Interviewer: The target is an endonuclease from the TACK group, or possibly one domain of it: MVSEVVARRRNAFNVERRLVKLLSTNPENHVFRVPVSGVGEHFPDVFMVNNIEDRIVAFEVKVTSGKKVKIKGFQVSKLFRFLDAFKRYSKREAVLAVWFSSAQKWVFKRVDSLFSVDMVVTVEDESDWTPNVRLRGKA

The starting binder is a nanobody, numbered sequentially along its chain: EVQLVESGGGLVQPGGSLRLSCVGSGRIEDYLFIGWYRQAPGQEPEFLARIIFGYLLDYADSVKGRFTISRDLAKSTVYLQMDYLKPEDTAVYYCNALTFSSPGEAWGQGTQVTVSS

Computed backbone of the complex, before any changes:
Amino acid sequence: MVSEVVARRRNAFNVERRLVKLLSTNPENHVFRVPVSGVGEHFPDVFMVNNIEDRIVAFEVKVTSGKKVKIKGFQVSKLFRFLDAFKRYSKREAVLAVWFSSAQKWVFKRVDSLFSVDMVVTVEDESDWTPNVRLRGKA
Amino acid sequence: EVQLVESGGGLVQPGGSLRLSCVGSGRIEDYLFIGWYRQAPGQEPEFLARIIFGYLLDYADSVKGRFTISRDLAKSTVYLQMDYLKPEDTAVYYCNALTFSSPGEAWGQGTQVTVSS
């Protein structure tokens, strides 16, 4: 029997896989979806490593059918704590990835603060971070 | 929580080889990363190599080409093959890991590698 909890987990899983597929169109990106085991508050939803660019990106991923989503400050701070284990990478980026399912649109927001603050992302926001992805047919 | 036990250190002549082993209490697929650092007296710890998510290999520039990290899934073991050893490779070598089931990095007790005539 599929419950509302199972349906919400399926939606979150599907949107994370969508992000993984998008980022993986660049074959130099190694993209990982982190399991939903009991320490999820310590890890990003998705992270990406690009050794050519000396770059690691940690993502918090949200999906909504509405026009806005609120992201709690602790979800932001966990991205920075995760990235601290990877200080050998010169480019360490924390990114909020929001899929607005009704608009069929990603909004990507770079996180620059070391302090945990709640954020609101709307479908009308412009992305201030762009995935390094290749056009179809090159990789 | 996760326990890491290193072995394989010892005395070796310059130009020689050693293989270090790290046996972890977790399965390899349970590690976000597992790998190796070293520390010589009076120095900061130095990253050497790690396996991310069980397959992505990450090496420090200083050891690329001389050191090879590998794993044996059945034995829950990660290896560091060290070739063409030099006196400056003398250090205590530590296994280091982060699992999906624990918030903190785990460290082994260390194994001494000494490269000397």

Designer: All structures and binding outcomes here come from computation, not measurement.

Interviewer: The first mutant combines p.Ile52Leu and p.Leu56His in the binder's CDR2. Ile52 rests against target Phe32 and Phe47, and Leu56 against His30, Phe32 and Val49. Would these substitutions make the binder better?

Designer: Probably not; it looks far worse, with no reliable binding position predicted. Reshaping one hydrophobic side chain and making another polar may spoil the fit around target Phe32, though either could be responsible.

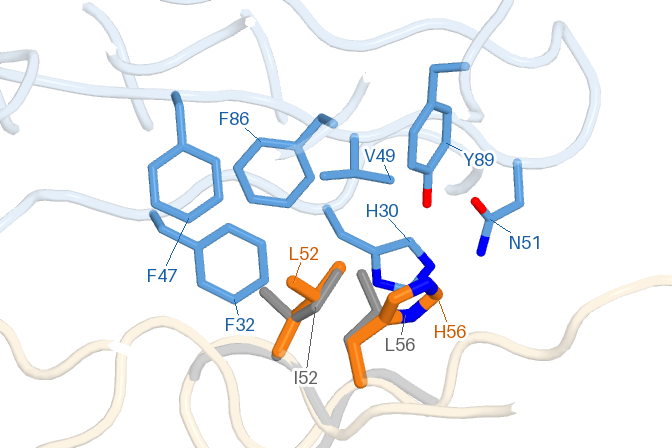
Substitutions p.Ile52Leu and p.Leu56His overlaid on the parent's pose near target His30, Phe32, Phe47 and Val49, with old side chains gray, new ones orange and target residues blue. Dashes in these pictures mark polar contacts in a single prediction; only those that persist from model to model count as bonds in the text.

Interviewer: Binder Leu32, in CDR1, sits among target Phe43, Phe47, Phe82 and Phe86, while Phe100, in CDR3, meets target Val34 and Pro35. Say whether p.Leu32Tyr with p.Phe100Arg hurts or helps.

Designer: It hurts badly in the prediction, leaving the docking uncertain. Tyrosine may crowd the phenylalanine cluster, and arginine brings charge to a nonpolar contact.

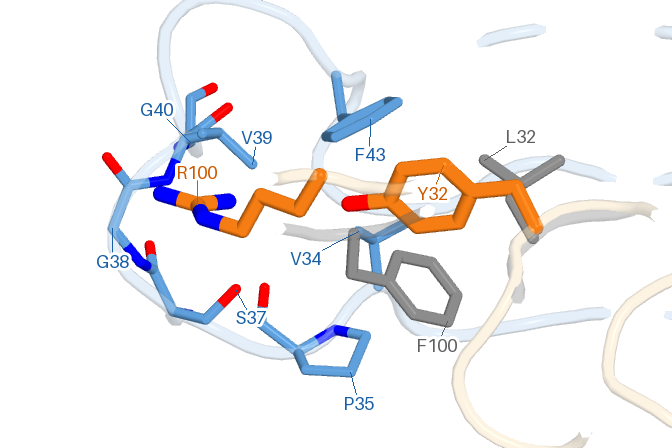
Substitutions p.Leu32Tyr and p.Phe100Arg overlaid on the parent's pose near target Val34, Pro35 and Phe43.

Interviewer: Take p.Leu32Ile, in that same cluster, with p.Arg50Pro in CDR2. Binder Arg50 hydrogen-bonds to the backbone of target Ala85 and lies against Phe86. Would they strengthen the grip?

Designer: No, the predicted grip is much weaker, and no dependable complex emerges. Proline cannot make that hydrogen bond and may distort the backbone; isoleucine's earlier branching could also fit poorly.

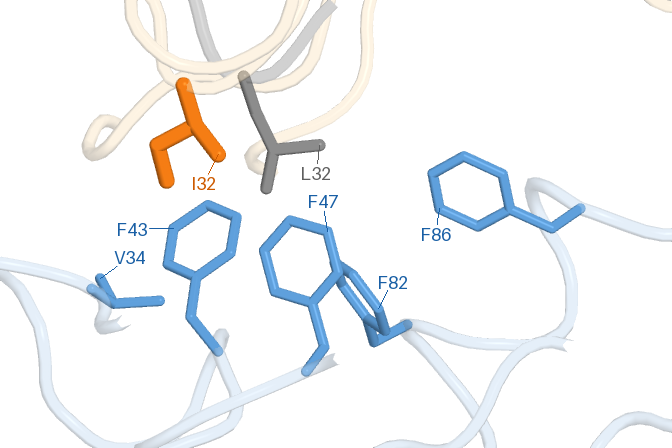
Substitution p.Leu32Ile among target Phe43, Phe47, Phe82 and Phe86.

Interviewer: Binder Gly104, in CDR3, has no lasting contact with the target. Would p.Gly104Arg be a step backward?

Designer: No, it is a predicted step forward, and this mutant becomes the parent. Arginine makes no lasting contact either, so contacts don't explain the gain. Replacing flexible glycine might steady the loop.

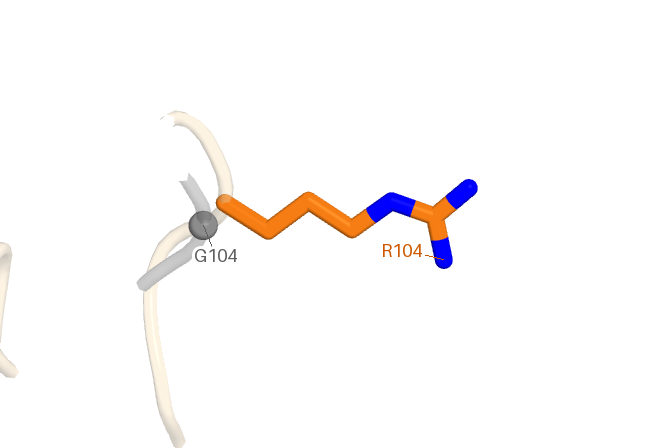
Substitution p.Gly104Arg, with no target residue close enough to draw.

Interviewer: Binder Phe53, in CDR2, leans on target Phe32 and Phe47. Would p.Phe53Trp improve things?

Designer: Probably not; it looks far worse, so the parent stays. Tryptophan keeps both partners and also reaches target Val34 and Pro35. The contacts don't account for the loss: touching more residues need not mean fitting better.

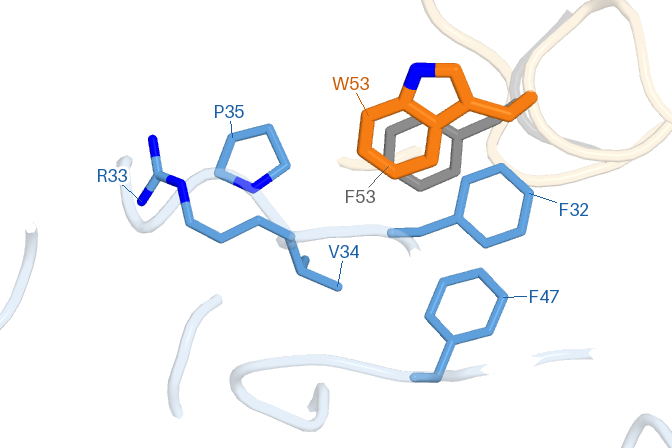
Substitution p.Phe53Trp beside target Phe32, Val34, Pro35 and Phe47.

Interviewer: Now p.Arg50Leu replaces the arginine touching target Ala85 and Phe86, and p.Thr99Pro replaces a CDR3 threonine that grazes target Phe43. Does the pair hurt or help?

Designer: It hurts predicted binding severely. Leu50 only brushes target Arg88. Binder Asp58 loses its hydrogen bond and packing with target Tyr89, and binder Phe100 leaves target Val34. Proline might bend CDR3 out of place, but the two effects can't be separated.

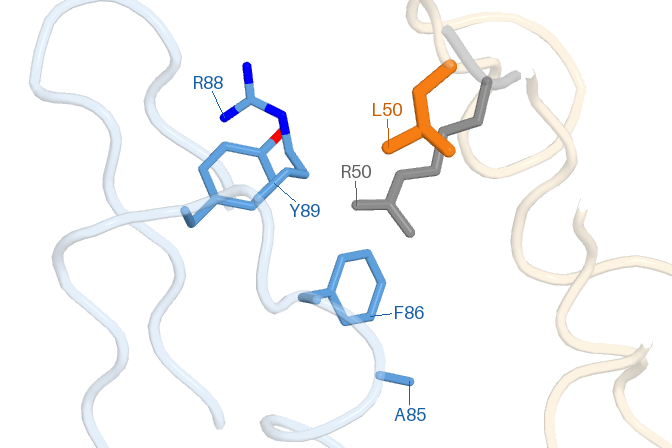
Substitution p.Arg50Leu near target Ala85, Phe86, Arg88 and Tyr89.

Interviewer: What about p.Arg50Met with p.Phe53Trp? In the parent, Arg50 still contacts target Ala85 and Phe86, and Phe53 contacts target Phe32 and Phe47. Would the grip tighten?

Designer: Yes, modelled binding strengthens, and this is the new parent. Trp53 lies against target Phe32, Pro35 and Phe47. Met50 just skims target Arg88, and binder Asp58 stops packing against target Tyr89. Since tryptophan alone does badly, methionine makes the difference in this setting, perhaps by removing positive charge near Arg88 while staying flexible. Whether it would help beside Phe53 is unknown.

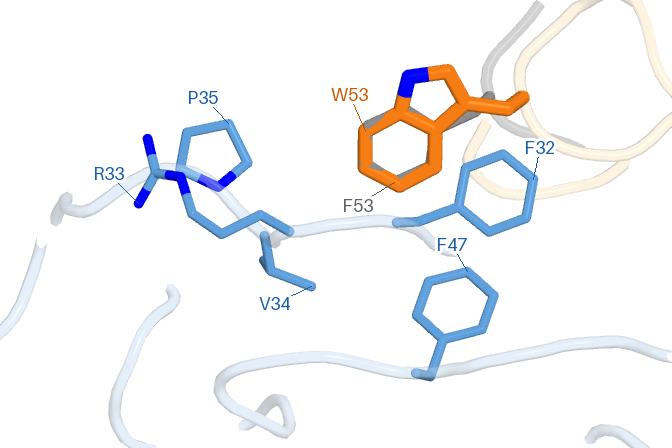
Substitution p.Phe53Trp, in the mutant also carrying Met50, beside target Phe32, Pro35 and Phe47.

Interviewer: The next mutant has p.Met50Arg, where methionine skims target Arg88, and p.Leu56Ile, where leucine covers target His30, Phe32 and Val49. Is that a step backward?

Designer: Yes, predicted binding worsens greatly. The nanobody docks differently, with Arg50 against target Phe32 and Ile56 against target Phe43. Arg50 and Trp53 again fare poorly together, although isoleucine may contribute.

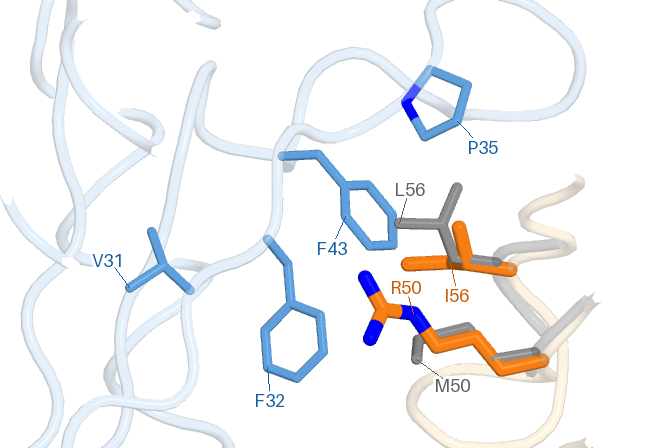
Substitutions p.Met50Arg and p.Leu56Ile near target Phe32 and Phe43, with the parent overlaid on the mutant's pose.

Interviewer: Binder Leu32 faces the target's phenylalanine cluster, and Ile52 adjoins target Phe32 and Phe47. Would p.Leu32Trp with p.Ile52Phe make a better binder?

Designer: Probably not; it looks much worse, and the prediction finds no convincing placement. Aromatic rings often pair well, but these sites may lack room for larger side chains.

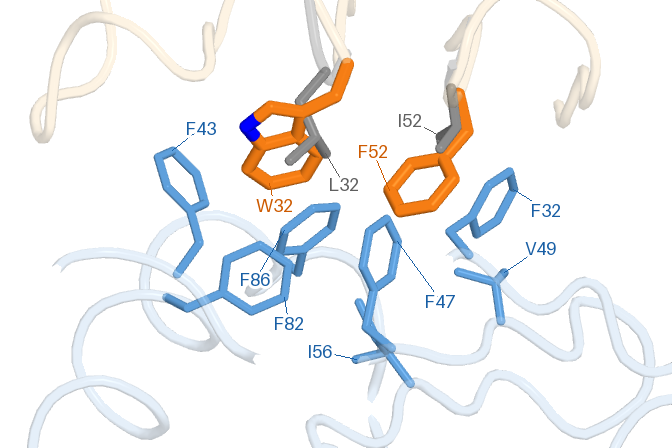
Substitutions p.Leu32Trp and p.Ile52Phe overlaid on the parent's pose near target Phe32, Phe43, Phe47, Phe82 and Phe86.

Interviewer: Binder Leu56 spans target His30, Phe32 and Val49. Does p.Leu56Val alone hurt or help?

Designer: It hurts, by the prediction, though less than the earlier setbacks. Valine keeps His30 and Phe32 but loses Val49, probably because it is shorter. Elsewhere, binder Tyr37 gains a hydrogen bond to the backbone of target Arg88, and binder Glu105 a salt bridge with target Lys87, yet these don't compensate.

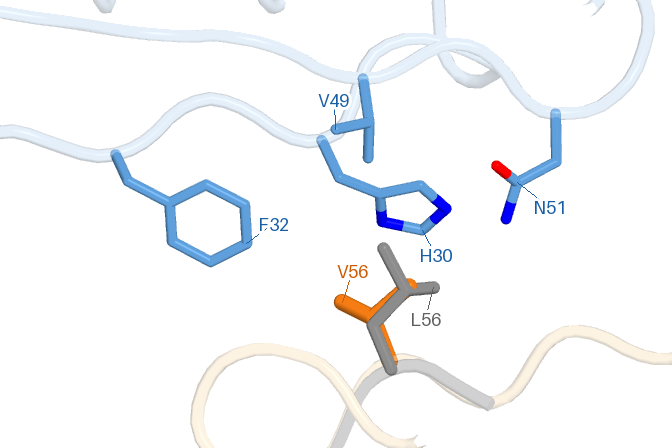
Substitution p.Leu56Val beside target His30, Phe32 and Val49.

Interviewer: Suppose p.Leu56Val, at that same leucine, accompanies p.Trp53Val, replacing the ring against target Phe32, Pro35 and Phe47. Would the binder hold more firmly?

Designer: No, the expected hold is far weaker. The binder shifts to another pose, where Val53 meets target Phe86 and Val56 hardly reaches target Val39. Shrinking both side chains probably leaves too little to anchor CDR2 around target Phe32.

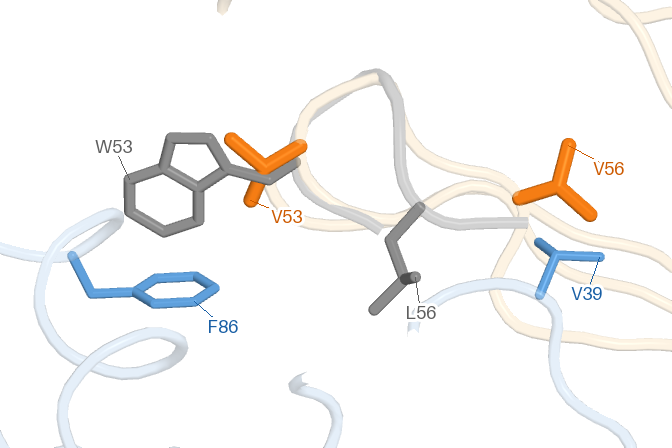
Substitutions p.Trp53Val and p.Leu56Val near target Val39 and Phe86, with the parent overlaid on the mutant's pose.

Interviewer: Binder Phe33, in CDR1, touches target Ala85 and Phe86, while Trp53 covers target Phe32, Pro35 and Phe47. Would p.Phe33Tyr with p.Trp53Asp set the binder back?

Designer: Yes, predicted binding falls steeply, with no trustworthy pose. A small, charged aspartate seems ill suited to that nonpolar patch, and tyrosine's hydroxyl may add to the trouble.

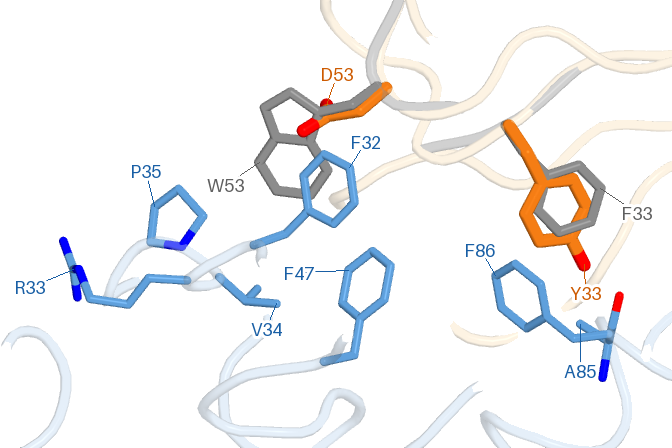
Substitutions p.Phe33Tyr and p.Trp53Asp overlaid on the parent's pose near target Phe32, Pro35, Phe47, Ala85 and Phe86.

Interviewer: In the current parent, binder Phe100 only grazes target Val39 and Phe43. Would p.Phe100Tyr be an improvement?

Designer: Probably not; it looks far worse. Tyr100 settles against target Pro35, while binder Leu56 loses target Val49. The added hydroxyl may nudge the whole binder, though the contacts hardly explain so large a drop.

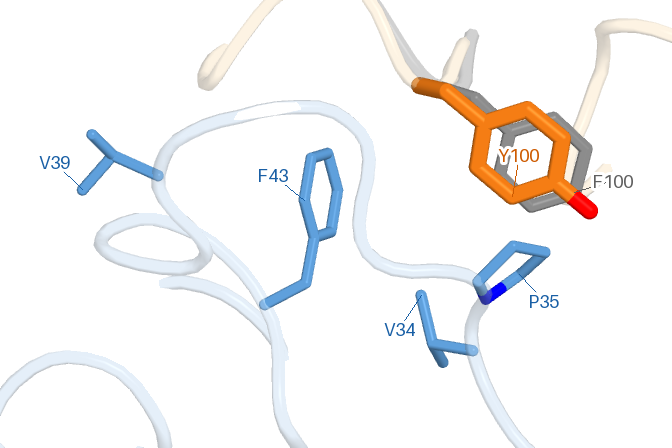
Substitution p.Phe100Tyr near target Val34, Pro35, Val39 and Phe43.

Interviewer: Binder Leu57, in CDR2, makes only glancing contact with target Asn51. Say whether p.Leu57Thr hurts or helps.

Designer: It hurts heavily in the model, which can no longer place the binder with confidence. Losing so faint a contact doesn't explain that. Leu57 may support the shape of CDR2, positioning its neighbours Leu56 and Asp58.

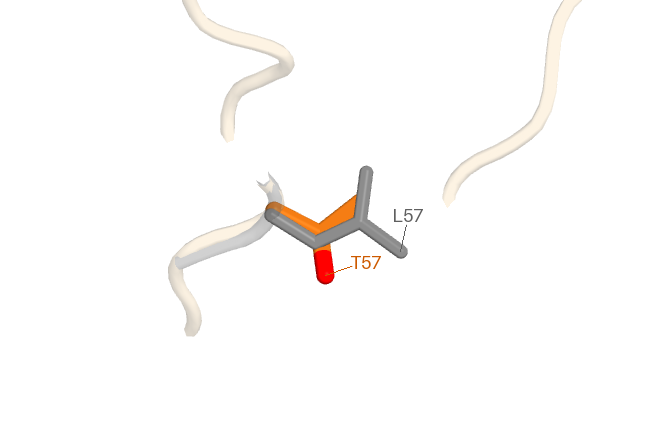
Substitution p.Leu57Thr overlaid on the parent's pose, with no target residue close enough to draw.

Interviewer: Binder Phe33 rests on target Ala85 and Phe86, and Leu98, in CDR3, on target Phe43. Would p.Phe33Met with p.Leu98Met strengthen the grip?

Designer: Yes, predicted binding strengthens, and both are kept. Met33 retains only Phe86, but Met98 reaches Phe43, Phe82 and Phe86. Binder Met50 now sits against target Arg88, and binder Pro103 gains target Phe43 and Phe82. Flexible methionines may mould themselves to the aromatic cluster, though neither substitution can be credited alone.

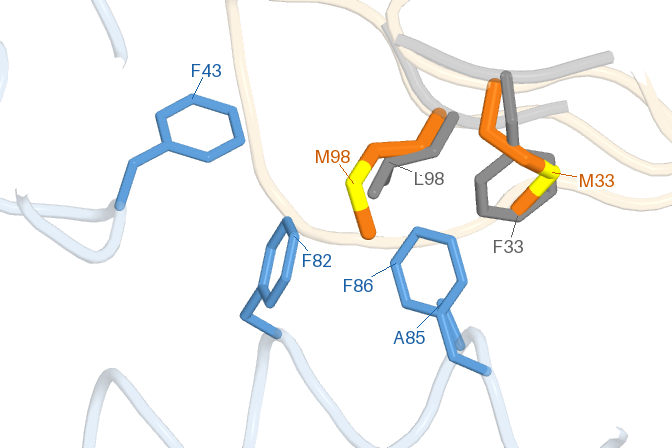
Substitutions p.Phe33Met and p.Leu98Met beside target Phe43, Phe82, Ala85 and Phe86.

Interviewer: Which design comes out best overall?

Designer: That one, carrying p.Phe33Met, p.Arg50Met, p.Phe53Trp, p.Leu98Met and p.Gly104Arg. It is predicted to bind far better than the starting nanobody, with a confidently modelled interface.

Its sequence is: EVQLVESGGGLVQPGGSLRLSCVGSGRIEDYLMIGWYRQAPGQEPEFLAMIIWGYLLDYADSVKGRFTISRDLAKSTVYLQMDYLKPEDTAVYYCNAMTFSSPREAWGQGTQVTVSS

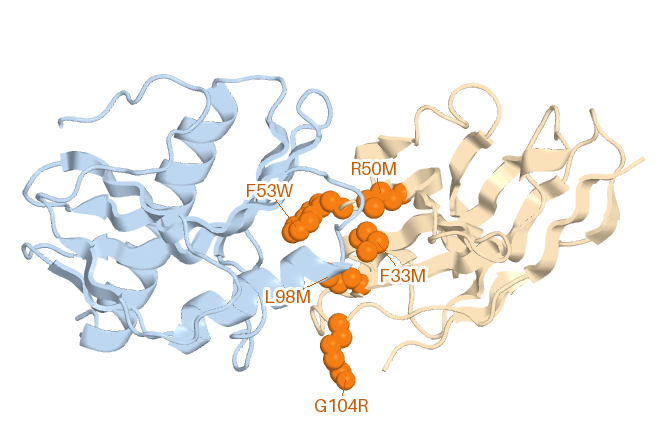
The final complex, with the target pale blue, the binder pale orange and side chains that differ from the start as orange spheres.

Interviewer: So what does this target want from a binder?

Designer: The predictions favor hydrophobic side chains fitted to a phenylalanine-rich surface. The target's Phe43, Phe82 and Phe86 take nonaromatic partners: binder Leu32, Met33, Met98 and Pro103. Around target Phe32 and Phe47, CDR2 supplies medium-sized Ile52 and aromatic Trp53, with Tyr55 also on Phe32 and Leu56 long enough to reach Val49. Tryptophan at 53 is favored only with methionine at 50. At the polar edge, binder Asp58 forms a salt bridge with target Arg88 and a hydrogen bond with Tyr89, while binder Met50 and framework Phe47 lie against Arg88.

They also favor Arg104, Leu57 and Phe100 in the binder, despite little direct contact. Avoid shortening position 56, putting threonine at 57 or adding a hydroxyl at 100. On weaker evidence, from paired substitutions, avoid bulky rings at 32 and 52, small or charged residues at 53, and proline at 50 or 99.